The target is a DUF1499 domain-containing protein from Alphaproteobacteria.

Target sequence: MKNMTARRPRNHFVAAPADSNPHRPDRISPTFTCSAAELYTLVRKTALAQPRTILQSESPKENHLAFVQRTKYWRFPDDIVADIIALEDGGATLMLSSKARYGMEDFGVNKRRVIRWLAALEAGAAQAT

Starting nanobody, numbered sequentially along the chain: EVQLVESGGGLVQPGGSLRLSCAASGFTFSSYYMGWFRQAPGQEREFVALISRRGRRTDYSDSAKGRFTISRDNAKNTVYLQMNSLKPEDTGVYFCAAIGGYGVVGIPESYHYWGQGTQVTVSS

All structures and effects described here came from computational prediction and may not match real binding.

The first variant combined R53N and R56N in the binder's CDR2 and was predicted to impair binding severely relative to the starting design, which remained the baseline. R56 had rested against target E88 and D89, with a backbone hydrogen bond to D89, while R53 had only grazed target T33, D89 and G90. With both replaced, the binder could not be placed reliably. Losing positive charge beside an acidic loop is a plausible cause, but the two mutations' effects could not be separated.

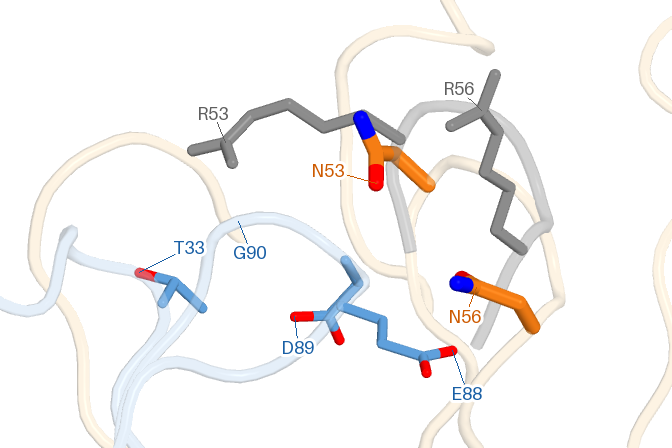
R53N and R56N near target T33, E88, D89 and G90, with old side chains in gray, new ones in orange and target residues in blue. Throughout, dashed lines are the polar contacts of just the one model drawn; the discussion ignores those that don't recur across predictions.

V104T, in CDR3, was also predicted to impair binding greatly. The valine had sat against target F32 and the helix residue E122, whereas the variant had no dependable binding position. Threonine has nearly the shape of valine but exchanges a methyl group for a hydroxyl, so the result suggested that the spot beside the phenylalanine needed a nonpolar group.

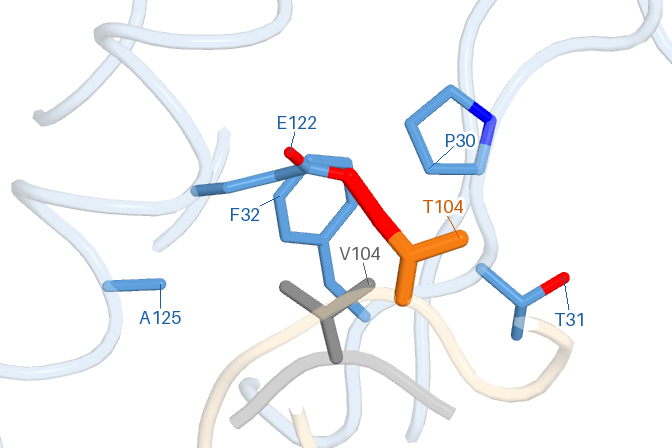
V104T with target P30, T31, F32, E122 and A125.

A large predicted loss of binding followed from S110D, further along CDR3. The serine had made only glancing contact with target A126, and the variant's placement was uncertain, so the contacts did not explain the size of the effect. One possibility is that a negative charge was unwelcome near the target helix carrying E122.

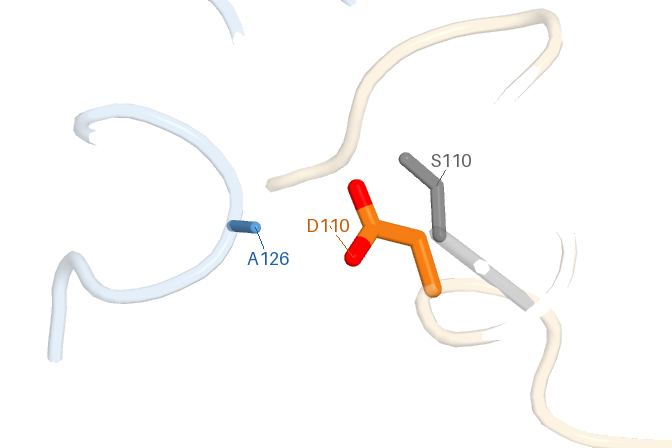
S110D beside target A126.

The CDR3 mutation G103V was predicted to impair binding sharply. G103 had hydrogen-bonded through its backbone to target T33, including a direct pairing of the two main chains, and no trustworthy arrangement emerged with valine. Such a close approach may have left no room for a branched side chain, or required a backbone conformation that only glycine adopts easily.

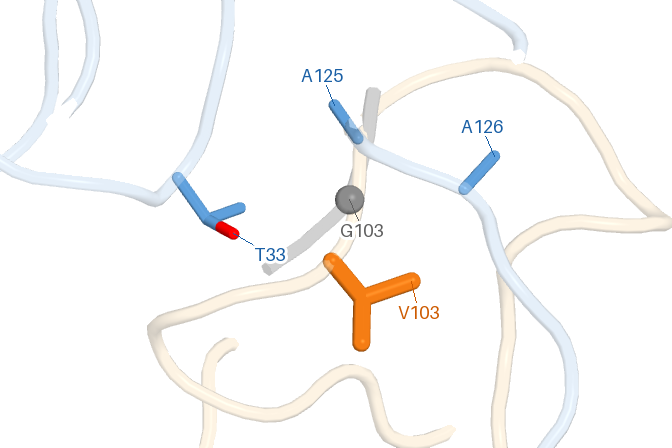
G103V laid onto the baseline's pose, with target T33, A125 and A126.

H112N, near the end of CDR3, left predicted binding essentially unchanged and was not kept. The histidine had leaned on target T129, while the asparagine found no consistent partner. Elsewhere, binder Y102 gained contact with target A125 and lost its hydrogen bond to target E38. Either the histidine contributed little or these shifts offset one another.

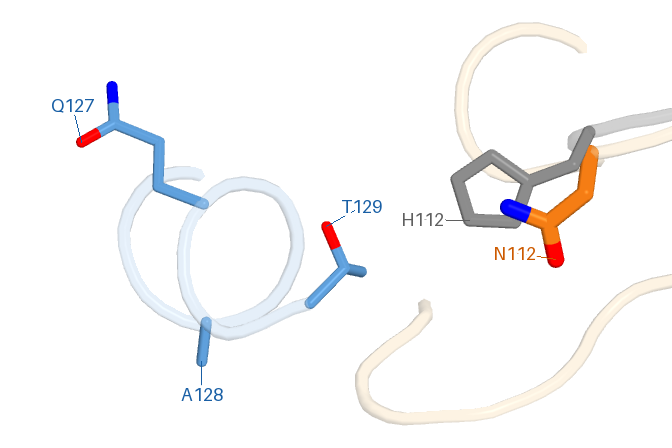
H112N with target Q127, A128 and T129.

Y102N, in CDR3, was predicted to improve binding and became the baseline. The tyrosine had lain against target C34 and E38 and hydrogen-bonded to E38. Asparagine gave up those contacts, kept the backbone hydrogen bond to target T33 and settled against target A128, while binder H112 lost touch with target T129. A smaller residue may have fitted better beside the target's C-terminus, although the contacts alone did not make the gain obvious.

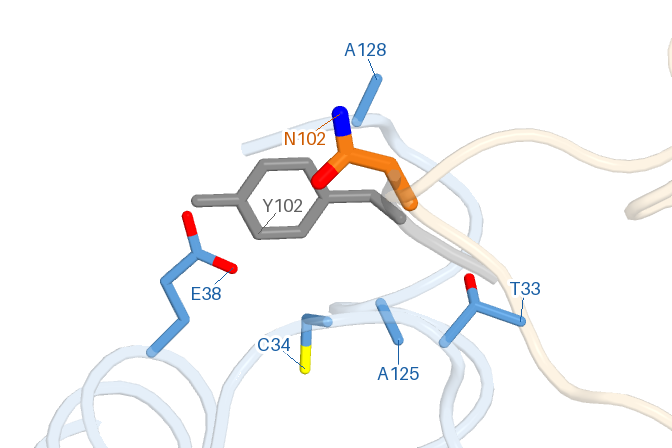
Y102N with target T33, C34, E38, A125 and A128.

In CDR1, Y33H brought a further predicted improvement in binding and was carried forward with Y102N. Binder Y33 had touched target T33 and hydrogen-bonded to the backbone of target G90 and G91. Histidine retained only the T33 contact. Losing hydrogen bonds does not explain a gain, but the smaller ring may have eased crowding against the target's glycine pair.

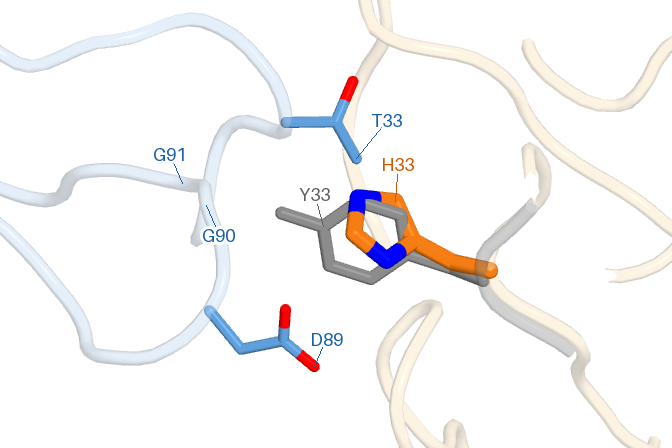
Binder mutation Y33H with target T33, D89, G90 and G91.

Made together in CDR3, G101Q and I107R were predicted to improve binding, and both joined the baseline. Q101 preserved the glycine's main-chain pairing with target C34 and restored a backbone hydrogen bond to target T33 that the starting design had made. At binder position 107, the isoleucine's nonpolar contact with target E122 became a salt bridge. Arginine is a natural partner for glutamate, but neither mutation was tried alone, so the credit belonged to the pair.

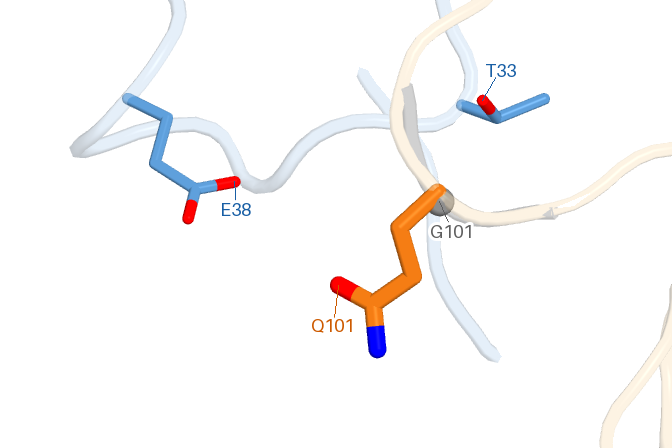
G101Q with target T33 and E38.

Against this new baseline, I99N in CDR3 was predicted to impair binding heavily. The isoleucine had pressed against target T33, and with asparagine the complex was no longer well defined. Threonine offers a methyl group as well as a hydroxyl, so a hydrophobic neighbor may have suited it while also shielding the nearby backbone hydrogen bonds from water.

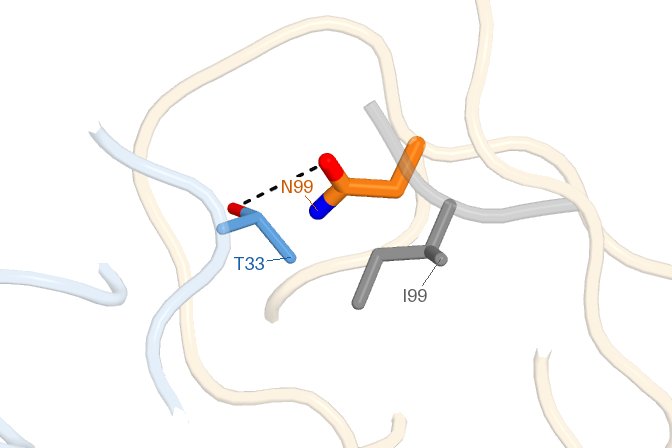
I99N beside target T33.

N102Y, which returned the original tyrosine to CDR3, was predicted to impair binding, so N102 stayed. Both residues touched target A128 and T129 and made a backbone hydrogen bond to target T33. Tyrosine added contact and a hydrogen bond with target E38, but binder R53 lost a backbone hydrogen bond to target D89. The bulky ring may have shifted the binder at CDR2's expense. Comparisons in both directions thus favored asparagine, despite the tyrosine's reach to E38.

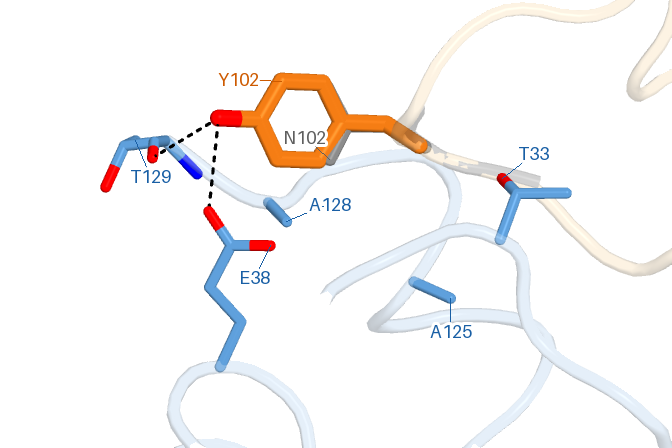
N102Y with target T33, E38, A125, A128 and T129.

Predicted binding fell steeply with G100R, another CDR3 mutation. The glycine's backbone had hydrogen-bonded to target T33, whereas the arginine only brushed that residue. As at position 103, adding a side chain probably disturbed the loop shape that presented the backbone to the target.

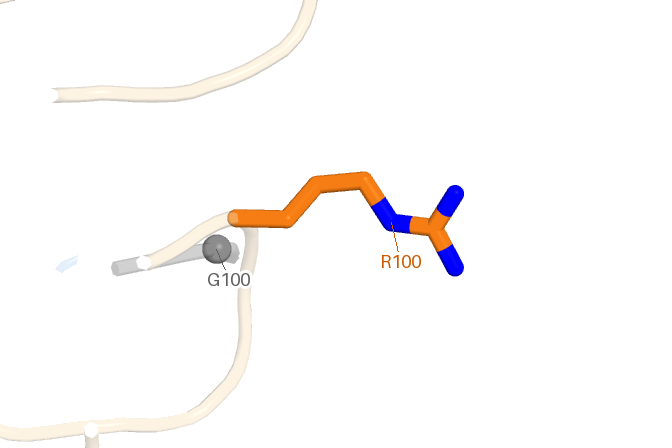
G100R, with no target residue close enough to be drawn.

Back in CDR2, R57T was predicted to impair binding severely. The arginine had lain along target L87 and hydrogen-bonded to the backbone of target E88 and G90, and threonine held only the bond to E88. Binder R53 traded its backbone hydrogen bond to target D89 for other contacts with that residue, and binder D59 gained a hydrogen bond to target T31. These additions apparently could not replace a long side chain that both covered the leucine and reached the loop.

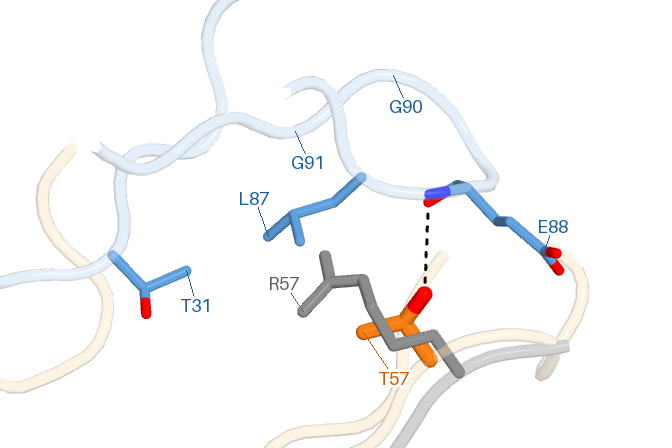
R57T with target T31, L87, E88, G90 and G91.

With V104S in CDR3, the prediction was again a large impairment of binding. Serine stayed against target E122 and formed a hydrogen bond to it, and binder R107 also gained contact there, but the valine's contact with target F32 disappeared. Together with V104T, this pointed to nonpolar contact with the aromatic ring as the main job of position 104.

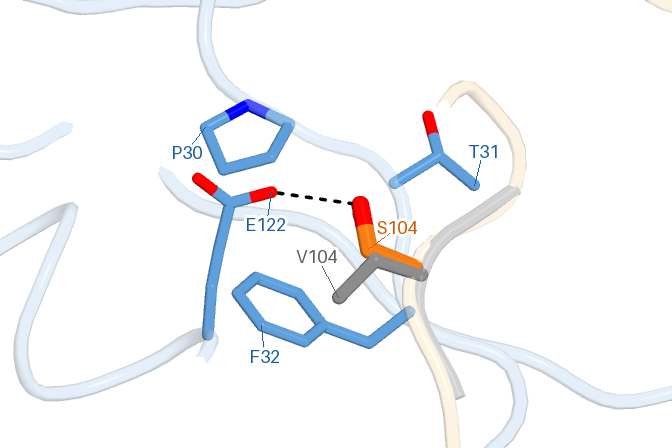
V104S with target P30, T31, F32 and E122.

The CDR2 mutation S52N was predicted to impair binding greatly. Serine had nestled against target D89 and hydrogen-bonded to it. Asparagine also bonded to D89, reaching its backbone too, but binder R53 and R54 lost their backbone hydrogen bonds to that aspartate and R54 lost its salt bridge. The larger side chain seemed to satisfy itself while disrupting the surrounding network, which shows why a mutation's neighbors deserve as much attention as the mutated residue.

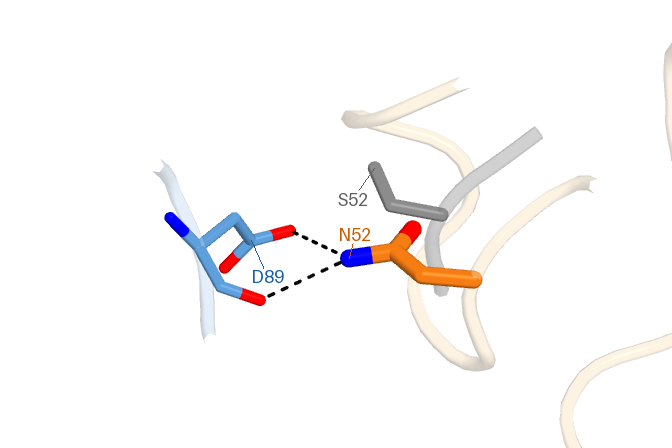
S52N beside target D89.

R57Y, also in CDR2, was predicted to impair binding, though less than R57T had. Tyrosine kept the arginine's contact with target L87 and added one with target T31, but made neither hydrogen bond to the backbone of target E88 and G90. Binder R53 rearranged around target D89 as it had with threonine. Each replacement preserved part of the arginine's role, suggesting that covering L87 and bonding to the loop both mattered.

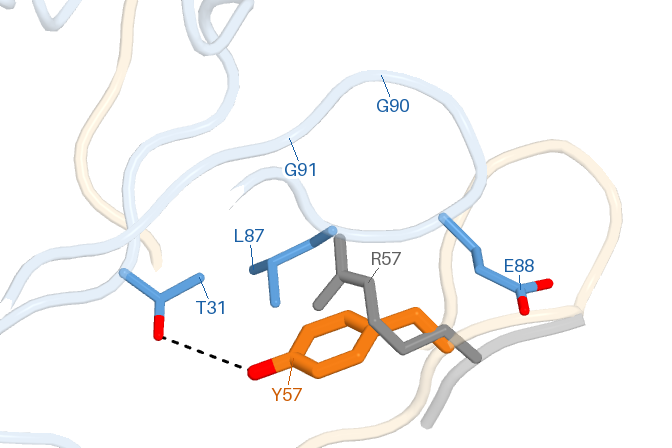
R57Y with target T31, L87, E88, G90 and G91.

Pairing H33R in CDR1 with R54K in CDR2 was predicted to impair binding sharply. Binder H33 had rested on target T33, and R54 had engaged target D89 through close contact, a backbone hydrogen bond and a salt bridge. The variant could not be positioned with any certainty. Arginine may have been too long for position 33, or lysine may have kept the charge at 54 without the right geometry, but the paired change could not distinguish these causes.

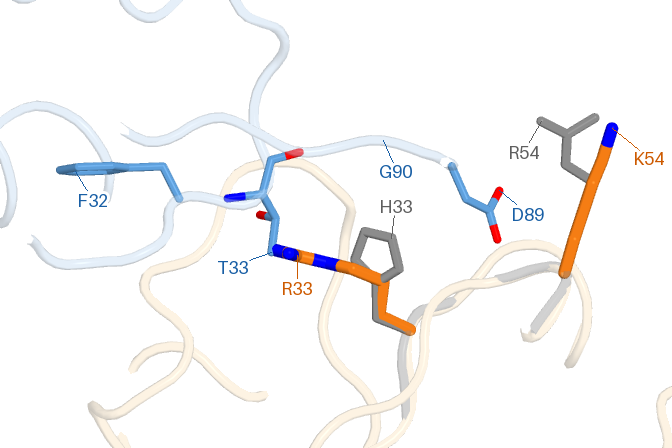
H33R and R54K laid onto the baseline's pose, with target F32, T33, D89 and G90.

The best design overall carried Y33H, G101Q, Y102N and I107R. It was predicted to bind far better than the starting design, and its interface was modelled with confidence.

Final sequence: EVQLVESGGGLVQPGGSLRLSCAASGFTFSSYHMGWFRQAPGQEREFVALISRRGRRTDYSDSAKGRFTISRDNAKNTVYLQMNSLKPEDTGVYFCAAIGQNGVVGRPESYHYWGQGTQVTVSS

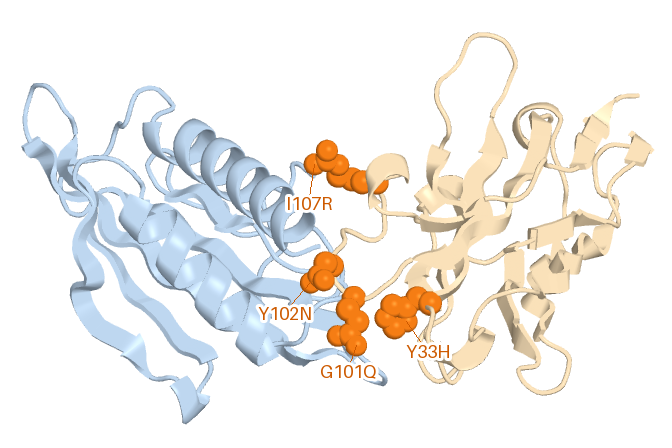
The whole final complex, with the target in pale blue, the binder in pale orange and the side chains that differ from the start as orange spheres.

Taken together, the predictions favored a binder that held two target loops, largely through its own backbone. Along target T31 to C34, CDR3 residues 100 to 103 and V105 supplied main-chain hydrogen bonds, with glycine preferred at 100 and 103. Hydrophobic side chains were favored at binder 99, against target T33, and at binder 104, against target F32. Histidine at binder 33 and asparagine at 102 each did better than the bulkier tyrosine. Glutamine at 101 and an arginine at 107 facing target E122 were favored as a pair.

At target L87 to G90, the predictions favored a CDR2 wrapped around D89, with a small serine at 52, backbone hydrogen bonds from 53 to 56, a salt bridge from R54, and an arginine at 57 spanning L87 and the loop backbone. They argued against polar replacements at binder 99 or 104, added bulk at 52, 100 or 103, an aspartate at 110, and variants that removed CDR2 arginines, although only R57 was changed alone. A new hydrogen bond was not predicted to help when it came at the cost of the contact with target F32 or the network around target D89.